Side-chain edits in an antibody Fv modeled against ribosomal protein uL30

The target was large ribosomal subunit protein uL30 from Chloroflexota.

Target sequence: MKLLQRLKKTRRLRMMMMARLKIRWDRSQIGYPEDQRRTIRALGLRRLHQTIERDDSPTIRGMLHKVRHLISVEILEGGTK

Starting Fv, with heavy chain (HC) and light chain (LC) each numbered sequentially: VH: QVQLLESGAVLARPGTSVKISCKASGFTSKNLLIHWVKQRPGQGLEWIGGNVMVINESMYDPKFQGRVTITADTSTSTVFMELSSLRSEDTAVYYCARELSHVFYYWGQGTLVTVSS VL: DIQMTQSPSSLSASVGDRVTITCKASQDIYLLLSWYQQKPEKAPKSLIYYAVFSIDGVPSRFSGSGSGTDYTLTISSLQPEDFATYYCLQGWDLPLTFGGGTKVEIK

Computed backbone of the complex, before any changes:
């Protein structure tokens, strides 16, 4: 219990240091599965080559990983919450 | 210019303590997570611990807990690492690094600590 | 503690070769893996974040892949400036742990 509680606290502290991400849509979703198209839309990407900003989080990471071949990601140094 | 600037090289005797520093400058945020990483001559990288500067809270590898103290001075944007009861295997280069989103994105130049009799 | 087994420990390759470096974790690390390049007497430089994303300014010949316990750094066409030692770092659980390193030498 004490070890598990310490691990949860440590993860919280590191979550405070999650950066803001600059995400660019690089490749068309034409010819890719529908769940990837839905993920692009859910990220807020509306047109090819659009750039958006999102706070890094476990949820955003999962979305970004799913469409990693279609996008590029840049860490923004000053963007912690 | 964004940088982590570490204090100068140290020569120390076994059984003594050393305190080295890592000054952050040029960053847009004071909310910094700074880690310390050890590298013995010709060896790999080893994580020692880290500090969340704004609340001065530290985390450590258990192997170093008890001999290492990591602290911060938010007013000067400086993190310190103190290593006590020095022995020859503590001879190494000590890097500080800033974590952003689970990556050590910025690194200091390294501080050589030499422990000799 | 999560052990990171990095292989090979060293390799020699020619300019233009495809180089593959692997890290295997002793448990799932949920893509929280980063890759670093270190040249002699220099601080490490980050290359890859979250297993697959390139840090800005890193040449496109560097790519990361993998999931679960198995992760790979690939250099698609080795260049003379890629002579360095490469490390992985797992960021899932404390203590944070590096792989043992891979020294890449140009033939």

All structures and binding effects described here, however plausible, were computed and not measured.

Step 1 made the edit HC Val52Ile in the starting design, the current lead at that point. The CDR-H2 valine lay against target Leu13. What the edit did to predicted binding was leave it about as it was. Isoleucine kept Leu13 and also reached target Met17, but contacts with target Arg61 loosened elsewhere, perhaps offsetting the gain. The edit was not kept.

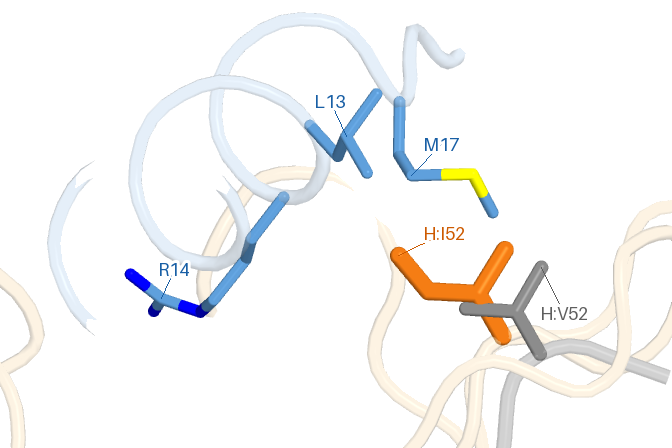
HC Val52Ile near target Leu13, Arg14 and Met17, with the old side chain gray, the new one orange and target residues blue. These views use one predicted model apiece and draw its polar contacts as dashes; the text goes by what most predictions agree on, which may be fewer bonds.

Step 2 combined HC Phe27Met, HC Tyr105Glu and LC Leu32Asp. Phe27 rested on target Glu77, Tyr105 rested on target Ile75, and Leu32 grazed target Arg61. As a result of these edits, predicted affinity decreased, and they were dropped. Met27 and Asp32 held no stable contact, and Glu105 only brushed Ile75. The loss of aromatic packing was a likely cause, since a carboxylate covers a hydrophobic side chain poorly.

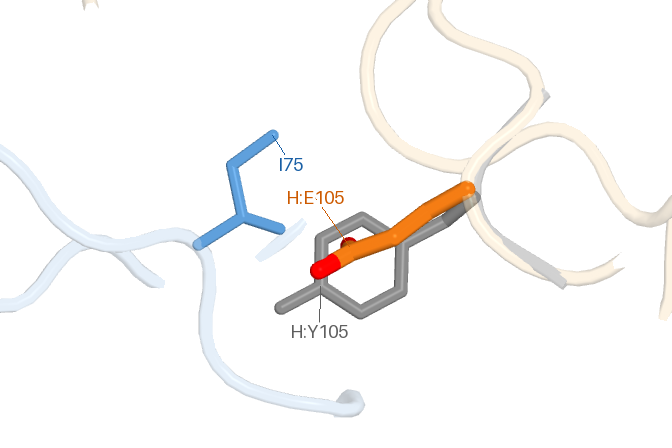
HC Tyr105Glu beside target Ile75.

Step 3 paired HC Leu32Phe with HC Ser101Leu. Leu32 grazed target Met17, while Ser101 in CDR-H3 hydrogen-bonded to target Ala19 and Asp56 and, through its backbone, to Met17 and Arg61. The variant's computed affinity, set against the current lead, came out behind, and it was discarded. Phe32 found no lasting partner. Leu101 touched a broad target patch including Ala19, Leu21 and Ile75, but this packing apparently could not replace the serine's hydrogen bonds.

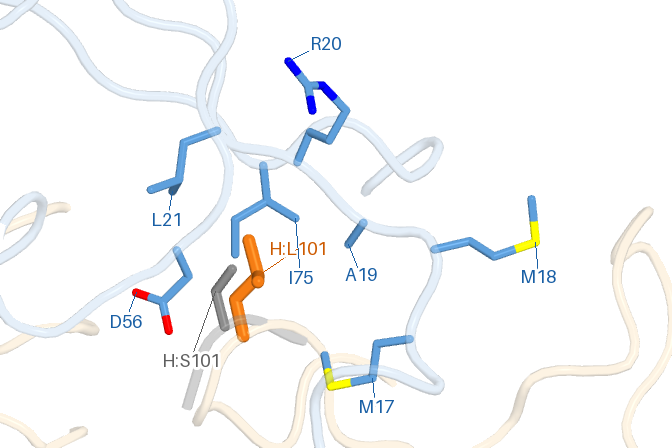
HC Ser101Leu among target Met17, Ala19, Leu21, Asp56 and Ile75.

Step 4 modeled HC Glu99Leu, LC Leu31Ile and LC Val52Leu. Glu99 formed a salt bridge with target Arg14, Leu31 lay against target His65, and Val52 against target Arg68. The set appeared to impair binding in the model and was dropped. The pose shifted, with Leu99 meeting target Met17, Ile31 staying on His65, and Leu52 spanning His65 and Arg68. Because the LC edits preserved their contacts, the missing salt bridge was the likeliest cause.

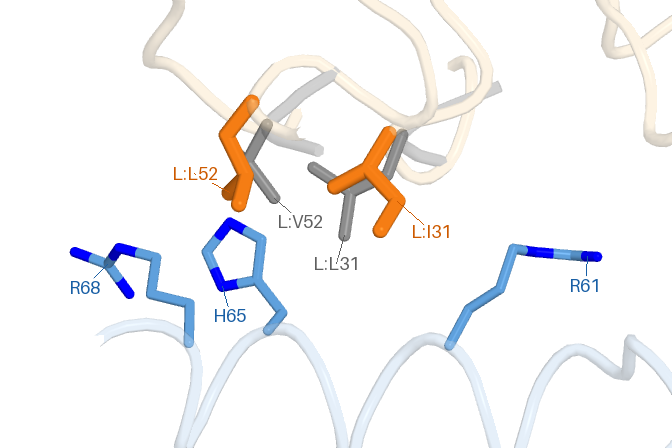
LC Val52Leu and LC Leu31Ile near target Arg61, His65 and Arg68.

Step 5 introduced LC Ser54Asn, Asp56Asn and Gly91Asp. Ser54 skimmed target Val73, Asp56 sat against the like-charged target Glu74, and the Gly91 backbone hydrogen-bonded to target Arg14. What these edits did to modeled binding was leave it essentially unchanged, so none was retained. Asn54 remained marginal, Asn56 removed the charge conflict, and Asp91 formed a salt bridge with Arg14. Hydrogen bonds from CDR-H3 to target Arg61 disappeared, possibly canceling these gains.

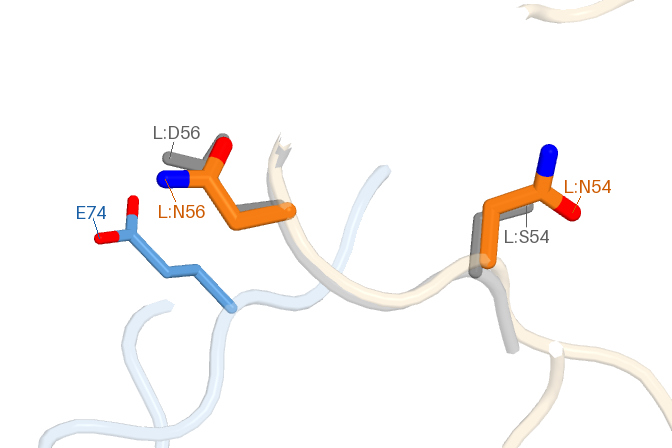
LC Asp56Asn and LC Ser54Asn, with target Glu74.

Step 6 tested HC Ser101Trp alone, replacing the serine that hydrogen-bonded to target Met17, Ala19, Asp56 and Arg61. As a result, predicted affinity fell sharply, and the edit was rejected. The complex could not be modeled with confidence. Together with step 3, this suggested a site suited to a small polar side chain, with too little room for an indole.

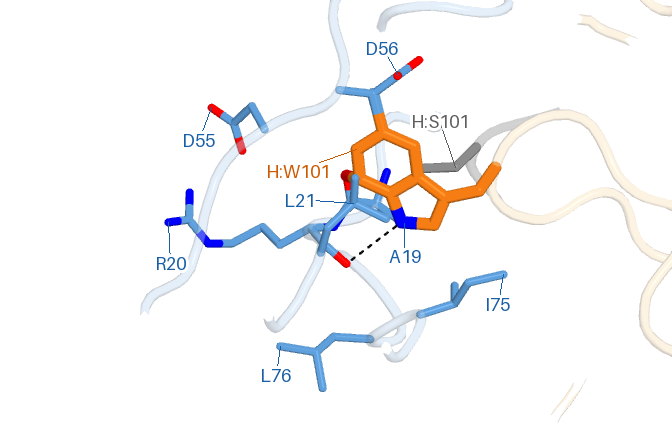
HC Ser101Trp with target Ala19, Arg20, Leu21, Asp56 and Ile75.

Step 7 made HC Ile55Thr at a CDR-H2 position that only skimmed target Leu13. The variant's predicted affinity came out about even with the current lead, which stayed in place. Threonine made the same glancing contact, so this position probably contributed little.

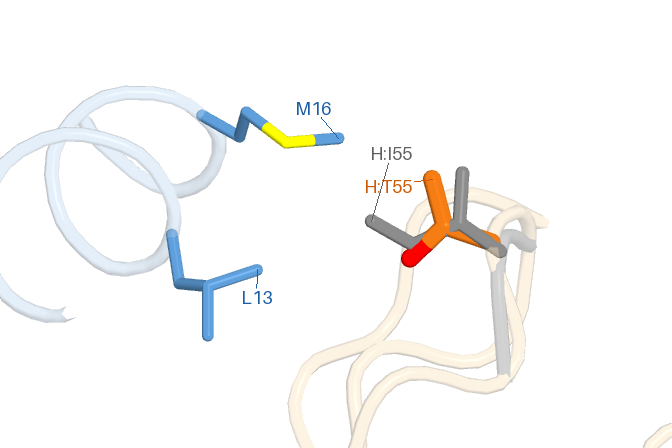
HC Ile55Thr near target Leu13 and Met16.

Step 8 modeled LC Leu94Pro in CDR-L3, where leucine lay against target Thr10. The edit was predicted to enhance binding, and the variant became the current lead. Proline contacted target Leu7, Thr10 and Arg11, while CDR-H2 gained contacts with Leu13, Met16 and Met17 on the same helix. The compact ring may have fitted the helix surface better and stiffened the loop. HC Ser101 lost its backbone bonds to target Met17 and Arg61, which therefore seemed dispensable.

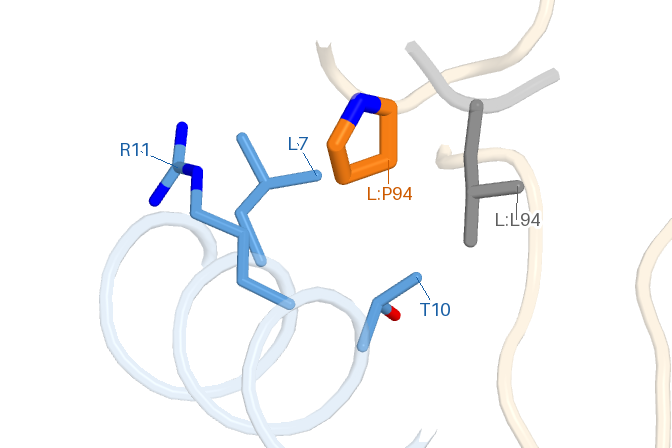
LC Leu94Pro against target Leu7, Thr10 and Arg11.

Step 9 combined LC Leu32Arg with the framework edit LC Tyr49Asn. In the current lead, Leu32 lay against target Arg61, and Tyr49 touched target Ile75 and hydrogen-bonded to the target Val73 backbone. What the pair did to predicted binding was strengthen it, and both edits were carried forward. Arg32 merely grazed target Pro58, and Asn49 kept only the Ile75 contact. The contacts did not explain the gain, and neither edit could be credited alone.

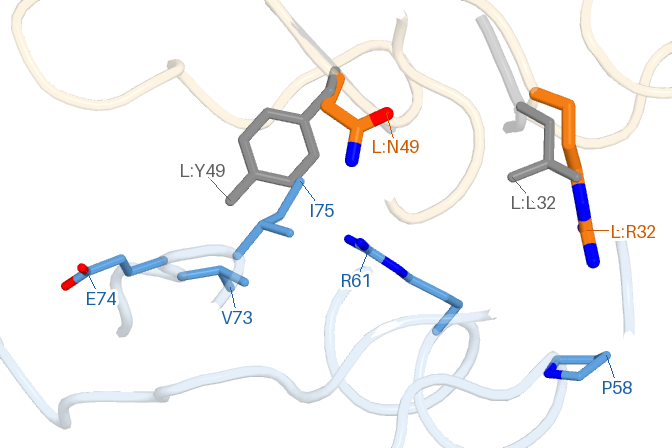
LC Tyr49Asn and LC Leu32Arg near target Pro58, Arg61, Val73 and Ile75.

Step 10 brought together HC Val103Ile, LC Phe53Gly and LC Asp56Tyr. Val103 skimmed target Ile75, Phe53 in CDR-L2 covered target Leu64, Arg68, Ile71 and Val73, and Asp56 adjoined target Glu74. As a result of these edits, computed affinity dropped steeply, and none was kept. Tyr56 stayed on Glu74 and added a backbone hydrogen bond to Val73, but Ile103 and Gly53 made no stable contact. Removing the ring from a largely hydrophobic patch probably cost the most.

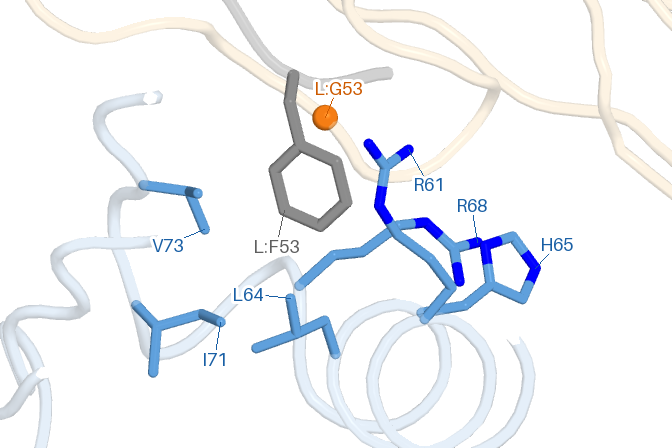
LC Phe53Gly beside target Leu64, Arg68, Ile71 and Val73.

Step 11 paired HC Ser58Pro with LC Leu31Phe. The Ser58 backbone hydrogen-bonded to target Lys9, and Leu31 lay against target His65. The variant's predicted affinity fell behind the current lead, and it was set aside. Phe31 kept His65, whereas Pro58 only brushed target Arg6 and nearby HC Val52 lost target Leu13. Proline, which constrains the backbone and lacks an amide hydrogen, may have disturbed CDR-H2.

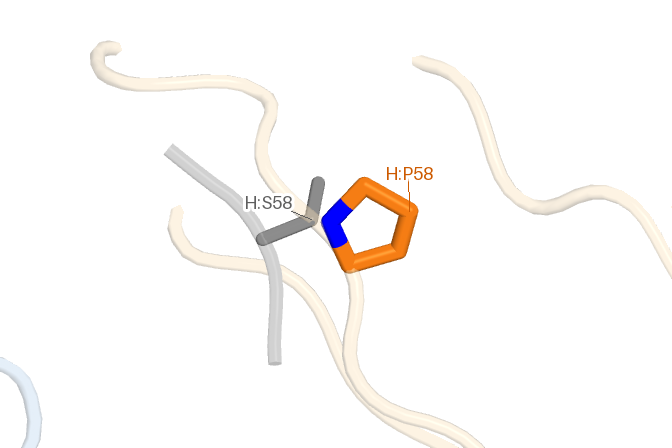
HC Ser58Pro, with no target residue near enough to be drawn.

Step 12 modeled HC Phe27Lys, LC Leu31Thr and LC Tyr50Asp, whose original residues rested on target Glu77, His65 and Arg61, respectively. The combination appeared to impair predicted binding and was dropped. Thr31 and Asp50 hydrogen-bonded to His65, and Asp50 stayed on Arg61. Lys27, despite its complementary charge, did not engage Glu77, and HC Thr28, Ser29 and Arg98 lost hydrogen bonds to that residue. As in step 2, the ring may have been needed to hold CDR-H1 in place.

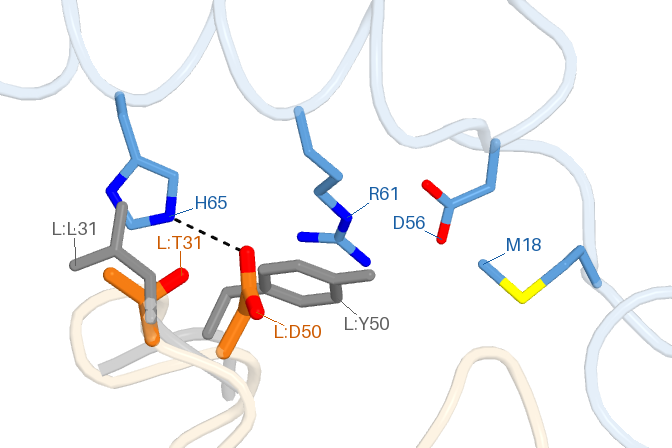
LC Tyr50Asp and LC Leu31Thr near target Met18, Asp56, Arg61 and His65.

Step 13 introduced HC His102Phe, HC Val103Met and LC Leu31Tyr. His102 lay against target Met18, Val103 skimmed target Ile75, and Leu31 touched target His65. What these edits did to modeled binding was weaken it, and they were discarded. Phe102 spread across target Arg14, Met15 and Met18, Met103 lost contact, and Tyr31 stayed on His65. CDR-H2 lost contacts with target Met16 and Met17, so the added bulk may have unsettled the fit along that helix.

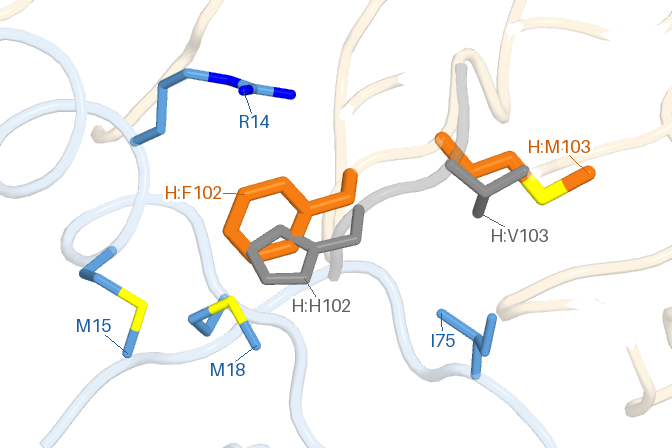
HC His102Phe and HC Val103Met near target Arg14, Met15, Met18 and Ile75.

Step 14 tested HC Glu99Met alone, at the residue salt-bridged to target Arg14. As a result, predicted affinity decreased greatly, and the edit was rejected. Methionine held no stable contact, the pose shifted, and HC Leu33 and Val52 lost contacts along the same helix. This single edit supported the inference from step 4 that the charge pair anchored the Fv.

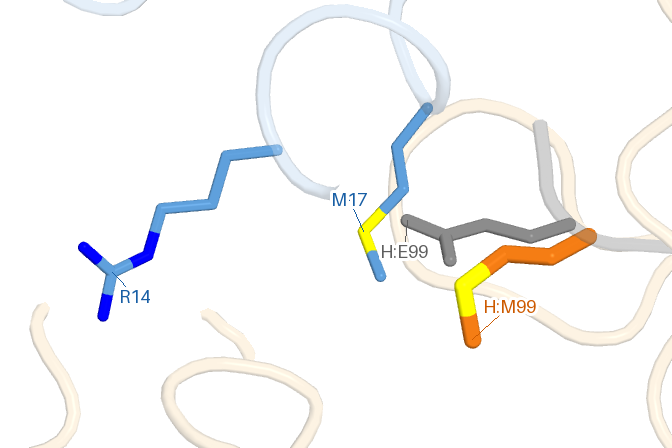
HC Glu99Met near target Arg14 and Met17.

Step 15 combined HC Val52Ile, HC His102Leu and LC Asp93Gly. Val52 lay against target Leu13 and Met17, His102 against target Met18, and Asp93 formed a salt bridge with target Arg11. The variant's computed affinity came out ahead, and it became the current lead. Ile52 and Leu102 kept the same partners, Gly93 only grazed Arg11, and LC Asn49 gained a hydrogen bond to target Arg61. Leucine may have suited the nonpolar Met18 better than histidine did. Val52Ile had been neutral in the starting design, but the contributions here could not be separated.

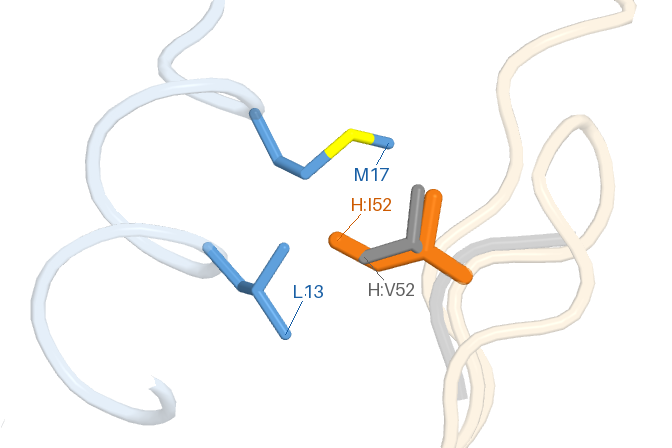
HC Val52Ile against target Leu13 and Met17.

Step 16 modeled HC Leu102Trp with LC Phe53Tyr. Leu102 rested on target Met18, and Phe53 on target Leu64, Arg68 and Val73. The pair was predicted to impair binding severely and was dropped. Trp102 touched target Arg14 as well as Met18, and Tyr53 kept its packing while hydrogen-bonding to the Leu64 backbone. The contacts did not account for so large a loss, although crowding at HC 102 would agree with step 13.

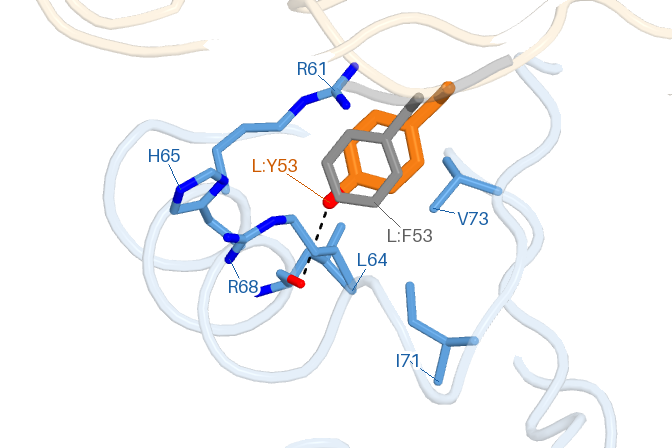
LC Phe53Tyr near target Leu64, His65, Arg68 and Val73.

Step 17 made HC Phe27Lys, Ser29Tyr and Glu99Gln. Phe27 rested on target Glu77, the Ser29 backbone hydrogen-bonded to it, and Glu99 paired with target Arg14. What these edits did to predicted binding was weaken it greatly, and none was kept. No reliable pose emerged. Glutamine preserves the shape of glutamate without its charge, so the Arg14 and Glu77 anchors were probably compromised together.

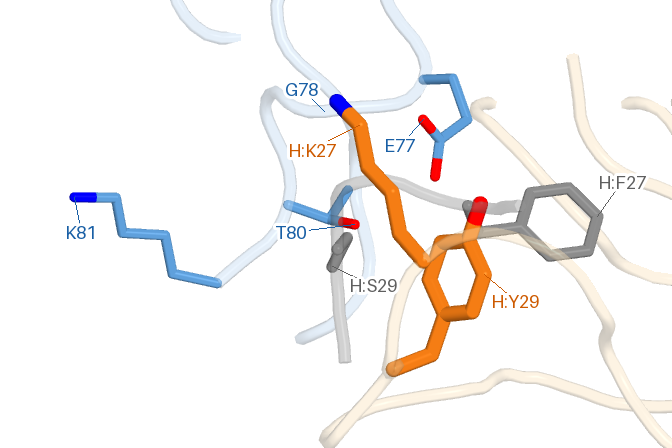
HC Ser29Tyr and HC Phe27Lys laid onto the earlier design's pose, near target Glu77, Gly78, Thr80 and Lys81.

The best design overall came from step 15 and carried HC Val52Ile and His102Leu with LC Leu32Arg, Tyr49Asn, Asp93Gly and Leu94Pro. Its interface was modeled with confidence, and its predicted binding was far better than that of the starting Fv.

Final sequence: VH: QVQLLESGAVLARPGTSVKISCKASGFTSKNLLIHWVKQRPGQGLEWIGGNIMVINESMYDPKFQGRVTITADTSTSTVFMELSSLRSEDTAVYYCARELSLVFYYWGQGTLVTVSS VL: DIQMTQSPSSLSASVGDRVTITCKASQDIYLRLSWYQQKPEKAPKSLINYAVFSIDGVPSRFSGSGSGTDYTLTISSLQPEDFATYYCLQGWGPPLTFGGGTKVEIK

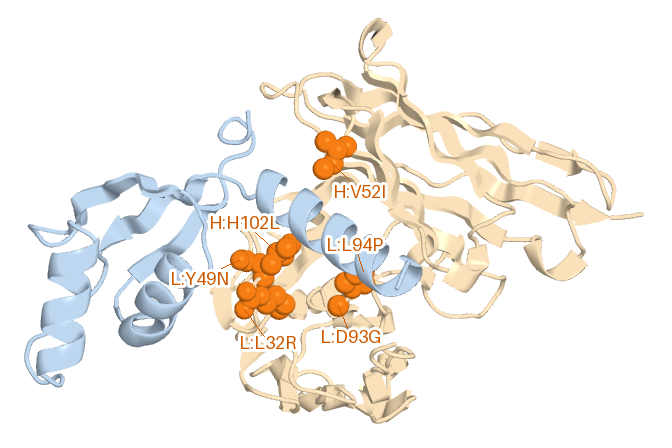
The final complex, with the target pale blue, the binder pale orange and side chains differing from the start as orange spheres.

The predictions most clearly favored an acidic HC Glu99 facing target Arg14, a small polar HC Ser101 bonding to target Ala19 and Asp56, and a compact LC Pro94 on target Leu7 and Thr10. On evidence from combined edits, they also favored aromatic packing by HC Phe27 on target Glu77, HC Tyr105 on target Ile75, and LC Phe53 on target Leu64, Arg68 and Val73. Medium aliphatic side chains at HC 52 and 102 suited target Leu13, Met17 and Met18. HC Arg98 and Glu57 kept their salt bridges to target Glu77 and Lys9 but were never varied, whereas the bridge to target Arg11 appeared expendable. The predictions argued against removing the charge at HC 99, enlarging HC 101, or stripping the rings from HC 27 and LC 53, and more tentatively against large aromatics at HC 102 and proline at HC 58.